User: How can a nanobody grip a largely helical surface where charged arginines sit among hydrophobic side chains? The target is a ribbon-helix-helix domain-containing protein from Alphaproteobacteria.

Target: MPPAIRKCSVSIAGHATSISLEADFWLALKAIAARRGVSLNALIAGIDSRREGNLSSALRVFVLNDLQALLTAAGFSTDPSPSDLSPDPDPPASSPPG

Starting nanobody: QVQLVESGGGLVQAGGSLTLSCVASGRPIWQYNIGWFRQAPGKEREFVAAIMAFSPNINYADSVKGRFTISRDDAKNTVYLQMNSLKPEETAVYYCAAITTADDPSRPENYYYWGQGTQVTVSS

Predicted starting complex, target first:
């Protein structure tokens, strides 16, 4: 089943830009913006100004990278070394897949 | 995971200038809020400056405003701290640190990733 795609208009540098992403990526971007204390527009504009491909792809890759950084900050290694994990902290709550 | 390495420290006379570098590897530095902190012998880590990932906000400790400038070069994956008009009391180990949350950037306990530090010595 293909995931539902949502088209949203976002203001970047004073121009309305239409972006199509799967709904779960829109939810993830909103959650990331909230956690970072910035507007969704500011987050997307920052990613757009530094992208090396189309914007939708850059947004998906950013979501992946941010989740990896969050896991490392919570004490989970994204490196295969088994000795890096601490057993003491509770792991962060995981979101459902998507 | 992001790894941070500071460089550019050394011995300088009072009134002199140094530029510190914080080079990131493993992750793009532009995705992180980056703070500079310093720790003099026998003292706690003190906030110096921070540059935010997705906002034009730059924060300076009152003691360094007008003399220190924080900046970022995304192509070199580096954050800089330009320190001018240095005073002997600014002798310390300087650390860079990174976080991806909205937590107060002036508090060292909010930063999860830290470099090893670089020594700055300001002689009179």
């Amino acid at each position: 089943m293909p995931p539902a795609i949502r088209k949203c208009s976002v203001s970047i540098a004073g121009h309305a830009t239409s972006i199509s992403l799967e709904a779960d990526f829109w939810l993830a971007l909103k959650a990331i913006a909230a956690r970072r204390g910035v507007s969704l527009n500011a987050l997307i504009a920052g990613i757009d100004s530094r992208r090396e491909g189309n914007l939708s792809s850059a947004l998906r890759v950013f979501v992946l990278n941010d989740l990896q950084a969050l896991l490392t900050a919570a004490g989970f290694s994204t490196d295969p070394s088994p000795s890096d994990l601490s057993p003491d902290p509770d792991p962060p709550a995981s979101s459902p897949p998507g | 995971q992001v790894q941070l390495v500071e460089s550019g420290g050394g011995l300088v006379q009072a009134g002199g200038s140094l530029t510190l570098s914080c080079v990131a590897s493993g992750r793009p530095i532009w995705q992180y809020n980056i703070g500079w902190f310093r720790q003099a012998p026998g003292k706690e880590r003190e906030f110096v400056a921070a540059i935010m990932a997705f906002s034009p906000n730059i924060n300076y400790a009152d003691s360094v405003k007008g003399r220190f400038t924080i900046s970022r070069d995304d192509a070199k994956n580096t954050v800089y701290l330009q320190m001018n008009s240095l005073k002997p009391e600014e002798t310390a180990v300087y650390y860079c640190a990174a976080i991806t949350t909205a937590d107060d950037p002036s508090r060292p306990e909010n930063y999860y990733y830290w470099g090893q530090g670089t020594q700055v010595t300001v002689s009179s």

Expert: It has to cover nonpolar surface while leaving the charges access to water or polar partners. All structures and outcomes here are computed predictions, with no experiment behind them. Numbering is sequential along each chain, without an antibody scheme, and each variant is built from and compared with the incumbent, the best design so far.

User: What does Y32D+T101S do?

Expert: Y32 in CDR1 grazes target A69, and T101 in CDR3 rests against target R35. Predicted affinity is essentially unchanged, so the starting design stays. D32 has no lasting contact, and S101 only brushes target R35 and R36. Binder R27 moves its hydrogen bond from target Q68 to the N65 backbone and approaches the like-charged R36.

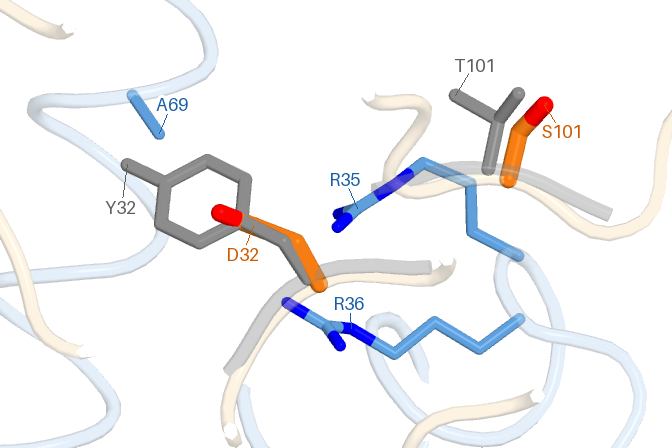
Y32D+T101S near target R35, R36 and A69, with old side chains gray, new ones orange and target residues blue. Only one of the repeated predictions is pictured each time, with dashes for its possible hydrogen bonds; some don't hold up in repeat predictions, and the text doesn't count them.

User: And Y32F+T100I?

Expert: Y32 again starts at the edge of target A69, while T100 in CDR3 leans on target R36. The pair is expected to help and becomes the incumbent. F32 settles against target A69, and I100 contacts target R36, A69 and L70, with a backbone hydrogen bond to R35. Wider nonpolar coverage probably explains the gain, though neither replacement can be credited alone.

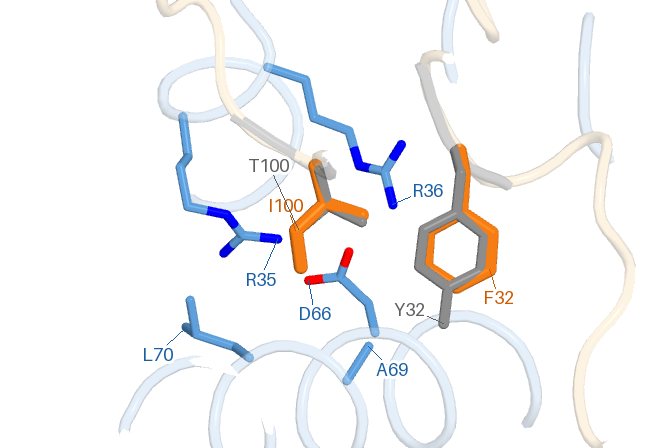
Y32F+T100I beside target R35, R36, A69 and L70.

User: What about A53W?

Expert: A53 in CDR2 lightly touches target R36 and R50. Predicted affinity decreases sharply, and the incumbent stands. No reliable bound arrangement emerges, so contacts cannot be read, but tryptophan may simply be too large here.

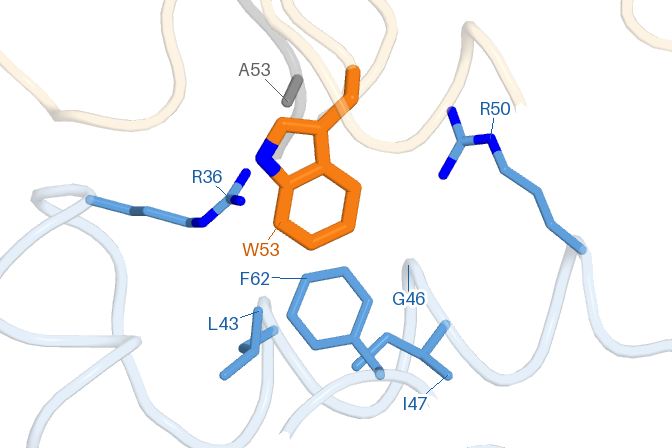
A53W with target R36, L43, I47, R50 and F62.

User: How does F54L fare?

Expert: F54 in CDR2 nestles among target R36, V38, L43, G46, I47 and F62. Leucine is predicted to diminish binding greatly, so F54 stays. The variant cannot be placed with confidence. Hydrophobicity alone seems insufficient, and this patch probably needs the shape of the phenyl ring.

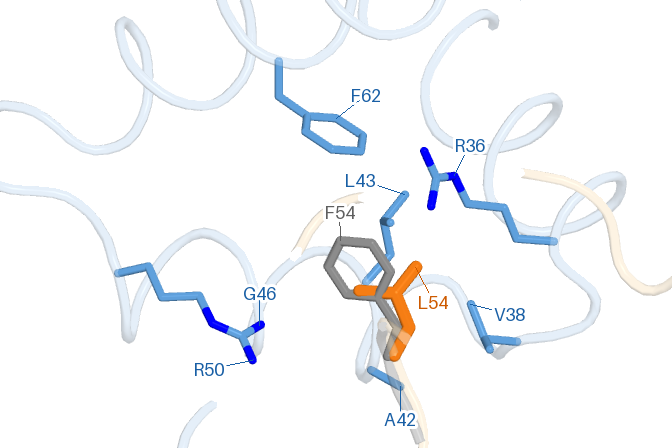
F54L laid onto the earlier design's pose, near target R36, V38, L43 and F62.

User: What happens with M52S?

Expert: M52 in CDR2 has no persistent target contact. The replacement is expected to be neutral and is not kept. S52 does not engage the target either, which may explain the tolerance, although binder Q1 now meets target D79.

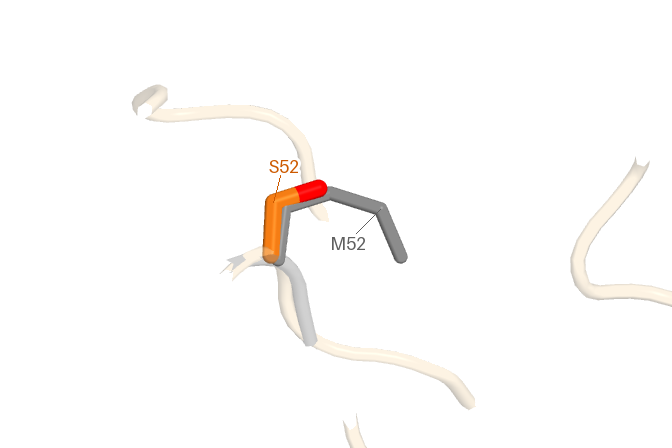
M52S, with no target residue close enough to draw.

User: And I34M+M52S+Y112F?

Expert: Neither I34 in CDR1 nor M52 steadily touches the target, while Y112 in CDR3 lies against target A73. This combination is expected to hurt and is dropped. F112 keeps that contact, and M34 and S52 gain none, so the contacts leave the loss unexplained.

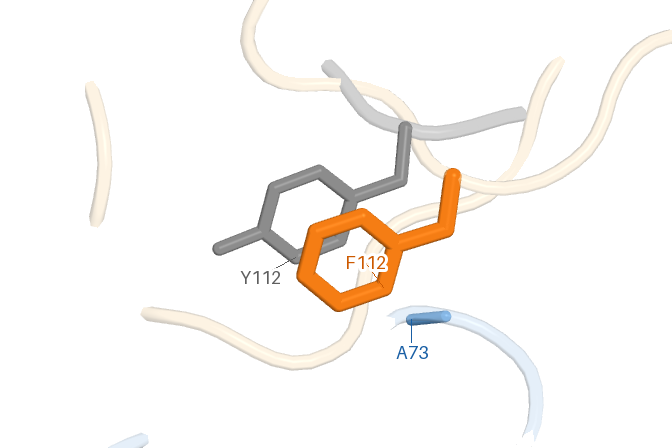
The Y112F replacement beside target A73.

User: What does I100P do?

Expert: I100 covers target R36, A69 and L70 and makes a backbone hydrogen bond to R35. Predicted affinity decreases, so isoleucine remains. P100 loses the bond and merely skims target R35, R36, D66 and L70. Proline has less reach, restricts the backbone and lacks an amide hydrogen, any of which could matter.

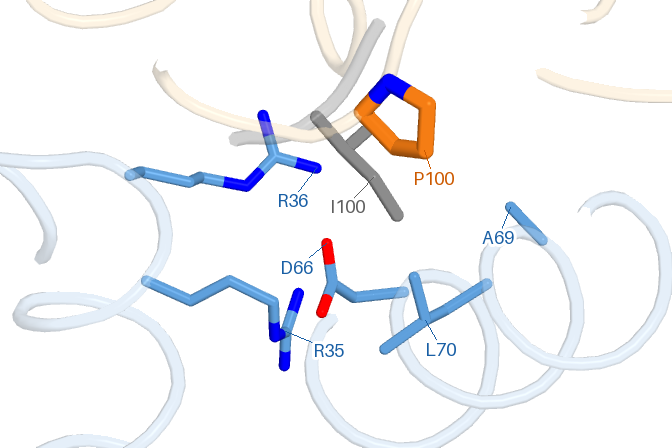
I100P near target R35, R36, D66 and L70.

User: What about M52S+I99R+Y112F?

Expert: M52 and the CDR3 residue I99 have no stable target partner, and Y112 touches target A73. The set is predicted to boost binding, and all three replacements enter the incumbent. S52 and R99 remain unengaged, F112 stays on target A73, and binder Y113 gains packing against target A69. The earlier combination containing I34M shares the other two replacements, so the contrast points to adding R99, keeping I34, or both. Any such effect is probably indirect.

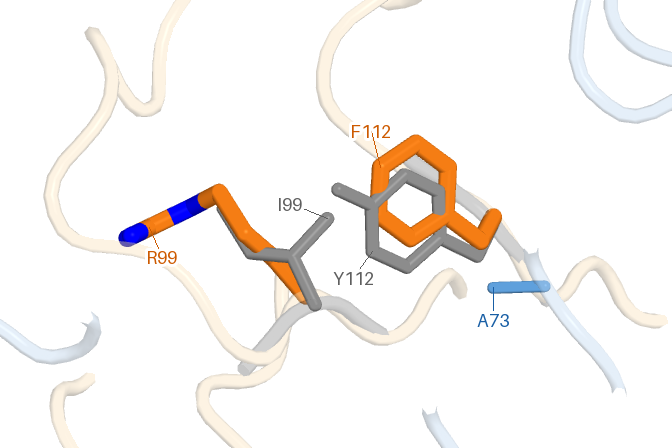
I99R+Y112F with target A73, the old binder laid onto the new pose.

User: How does F32L fare?

Expert: In this incumbent, F32 only brushes target R36 and A69. Leucine is expected to hurt badly and is rejected. There is no trustworthy pose, and such light contacts hardly explain the loss. The ring may support the binder's own loops.

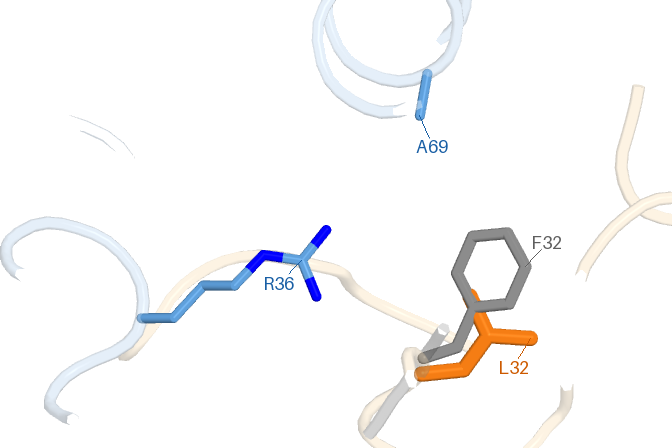
F32L near target R36 and A69.

User: And F32Y+I100T+F112Y?

Expert: F32 skirts target R36 and A69, I100 bonds to target R35 while covering R36, A69 and L70, and F112 meets target A73. Restoring the starting residues is predicted to diminish binding, so the incumbent holds. Y32 grazes target A69, and Y112 keeps target A73. T100 retains the backbone bond and adds another hydrogen bond to target R35, but gives up A69 and L70. That lost packing may outweigh the polar gain, although the tyrosines could contribute.

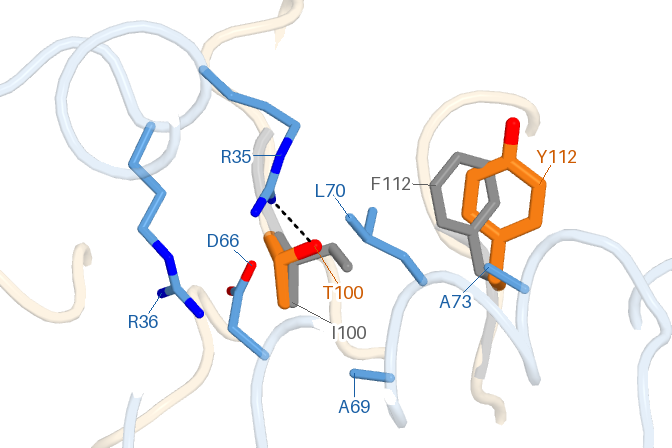
I100T+F112Y with target R35, R36, A69, L70 and A73.

User: What happens with W30L+P108Y?

Expert: W30 in CDR1 spans target I47, R50 and F62, whereas P108 in CDR3 has no regular contact. Predicted affinity decreases steeply, and neither replacement is kept. L30 reaches only target R50, Y108 finds no partner, the binder shifts, and its R27 loses the hydrogen bond to target Q68. Removing the broad indole is the likelier cause, though this pair does not isolate it.

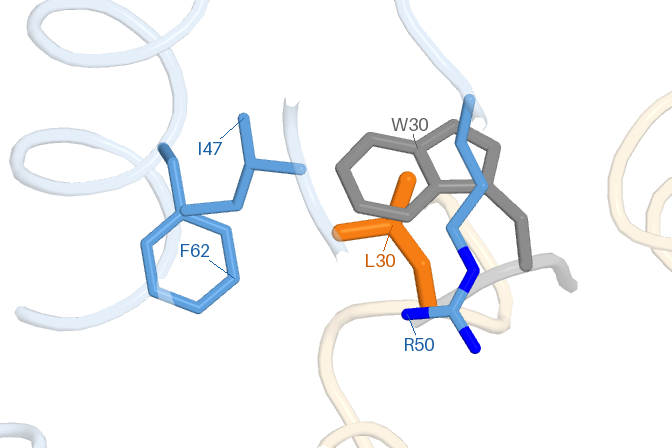
W30L beside target I47, R50 and F62.

User: What about A102E?

Expert: A102 in CDR3 hydrogen-bonds to target R35, backbone to backbone. Glutamate is expected to hurt, so alanine stays. E102 preserves that bond and lies against target R36, to which binder I100 gains a backbone hydrogen bond. These contacts do not explain the decline. Perhaps the carboxylate loses water without earning a salt bridge.

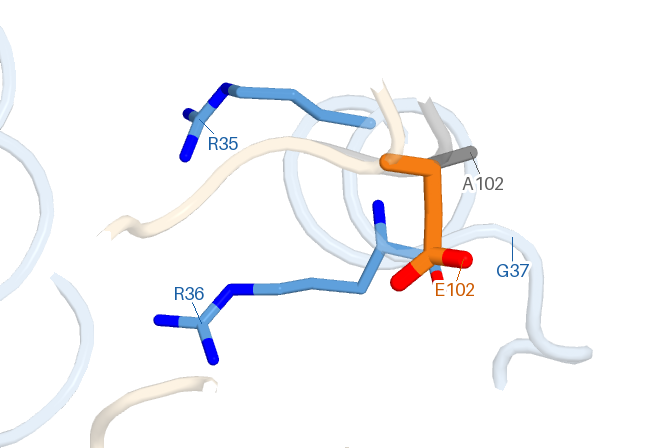
A102E near target R35, R36 and G37.

User: And A53S+T101Y?

Expert: A53 now makes a backbone hydrogen bond to target R50, and T101 rests on target R35. Predicted affinity decreases, leaving the incumbent in place. S53 keeps its bond, and Y101 touches target R35 and L70. However, binder I100 loses its bond to target R35 and its packing on R36, and binder Y113 stops packing against target A69. The bulky tyrosine may be displacing its neighbors, though a role for serine cannot be excluded.

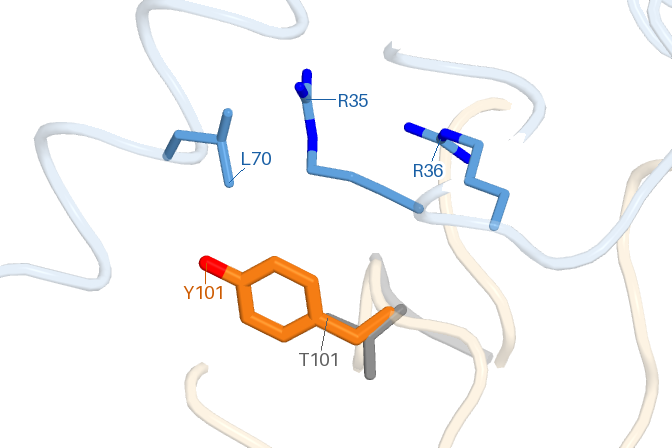
T101Y with target R35, R36 and L70.

User: What does F32Y+F54Y+A102Y do?

Expert: F32 lightly meets target R36 and A69, F54 fills the patch around target L43 and F62, and A102 pairs with the target R35 backbone. Together the tyrosines are predicted to diminish binding severely and are discarded. No dependable pose results. Burying a hydroxyl at binder position 54 is one plausible cause, but the three effects cannot be separated.

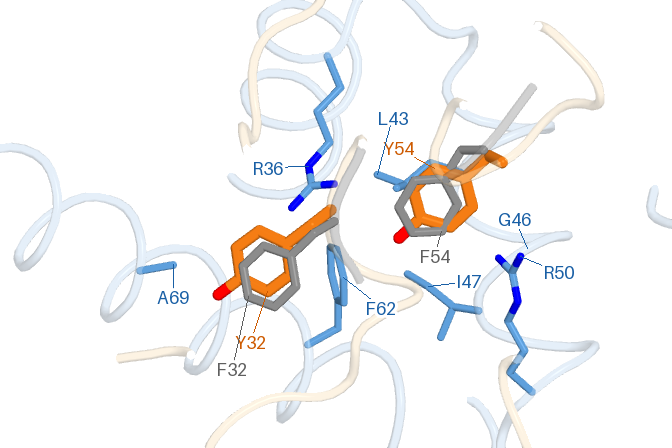
F32Y+F54Y laid onto the earlier design's pose, near target R36, L43, F62 and A69.

User: How does I100W fare?

Expert: I100 lies across target R36, A69 and L70, with its backbone bonded to R35. Tryptophan is expected to hurt and is not adopted. W100 keeps the bond and touches target A69, L70 and A73, but leaves R36. Binder Y113 also loses its hydrogen bond and packing with target A69. With threonine and proline also appearing in poorer variants, the site seems to suit a medium-sized hydrophobic side chain.

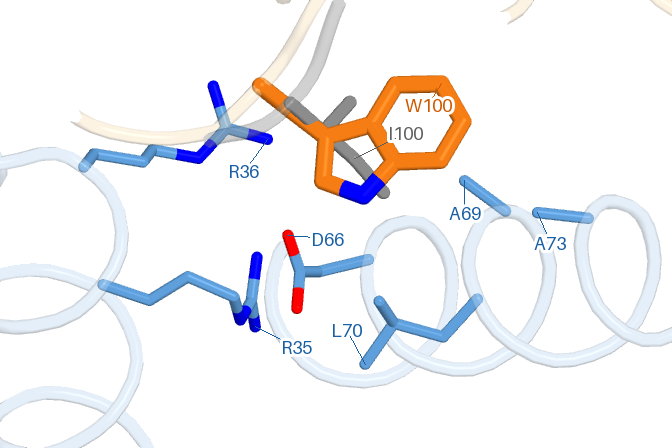
I100W among target R35, R36, A69, L70 and A73.

User: What about Y113L?

Expert: Y113 in CDR3 hydrogen-bonds to the target A69 backbone and sits against A69 and T72. Predicted affinity increases, making this the incumbent. L113 itself has no lasting target contact, but the pose shifts: binder F112 gains target A69 and T72, and binder Q31 gains target N65. Removing the tyrosine apparently lets other residues fit more closely.

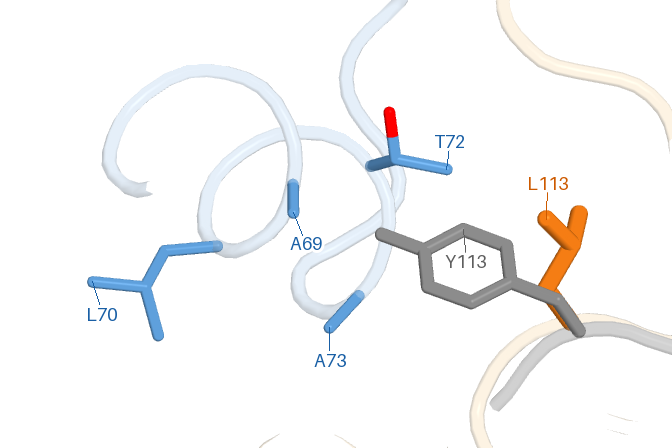
Y113L near target A69, L70, T72 and A73.

User: And W30D?

Expert: W30 still covers target I47, R50 and F62. Aspartate is predicted to diminish binding greatly, so tryptophan remains. D30 touches only target R50, with a backbone hydrogen bond to it. As the pose moves, binder F54 also meets target R50, while binder Q1 and R27 lose their packing on target D79 and N65, respectively. A negative charge near arginine seems a poor substitute for the hydrophobic coverage that leucine also fails to supply.

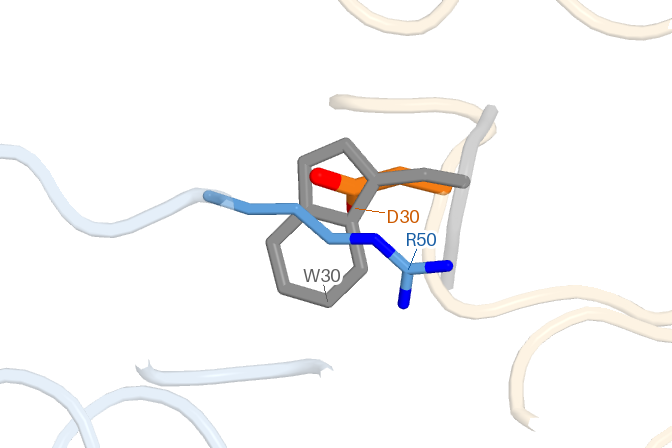
W30D beside target R50, the old binder laid onto the new pose.

User: What happens with A53G+F112Y?

Expert: A53 has its backbone bond to target R50, and F112 spreads over target A69, T72 and A73. The pair is expected to hurt, and the incumbent is retained. G53 keeps the bond, but Y112 loses target A69, binder Q31 loses target N65, and binder F54 loses target R36. Glycine may loosen CDR2, or the hydroxyl may disturb the ring's fit.

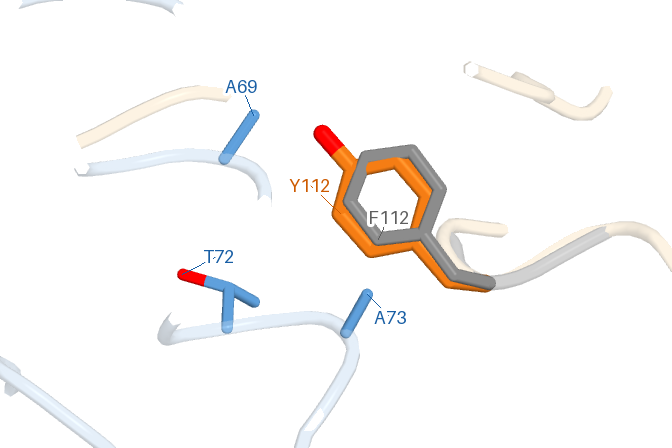
F112Y with target A69, T72 and A73.

User: Which design is best overall, and what does this target want?

Expert: The best carries Y32F+M52S+I99R+T100I+Y112F+Y113L, and its predicted affinity is far above that of the start, with a confidently modelled interface.

Final nanobody: QVQLVESGGGLVQAGGSLTLSCVASGRPIWQFNIGWFRQAPGKEREFVAAISAFSPNINYADSVKGRFTISRDDAKNTVYLQMNSLKPEETAVYYCAARITADDPSRPENYFLWGQGTQVTVSS

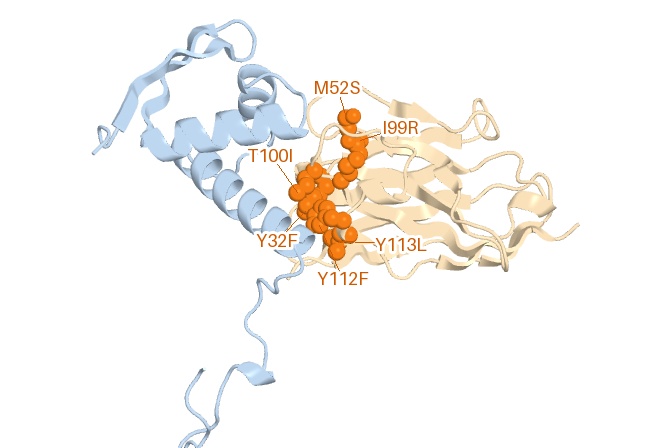
The final complex, with the target pale blue, the binder pale orange and side chains that differ from the start as orange spheres.

The predictions favor two aromatic anchors on the binder: W30 across target I47, R50 and F62, and F54 in the neighboring patch around target V38 and L43. In CDR3 they favor a medium hydrophobic residue, I100, over target R36, A69 and L70. Beside it, F112 covers target A69, T72 and A73 when binder position 113 is leucine. Binder position 32 appears to need an aromatic ring despite its slight contact.

The favored design meets the target's arginines largely through packing and backbone hydrogen bonds: binder Q31 bonds to target R36, binder A53 to target R50, and binder I100 and A102 to target R35. Binder D74 adds a salt bridge to target R50, though the like-charged binder R72 sits nearby.

The predictions argue against shrinking the aromatics at binder positions 30, 32 and 54, putting tryptophan at 53 or 100, or putting proline at 100. They also disfavor acidic side chains at 30 and 102, even with target arginines close by. An added hydrogen bond or contact is no guarantee of higher predicted affinity, so each replacement is best judged by how the whole interface fits.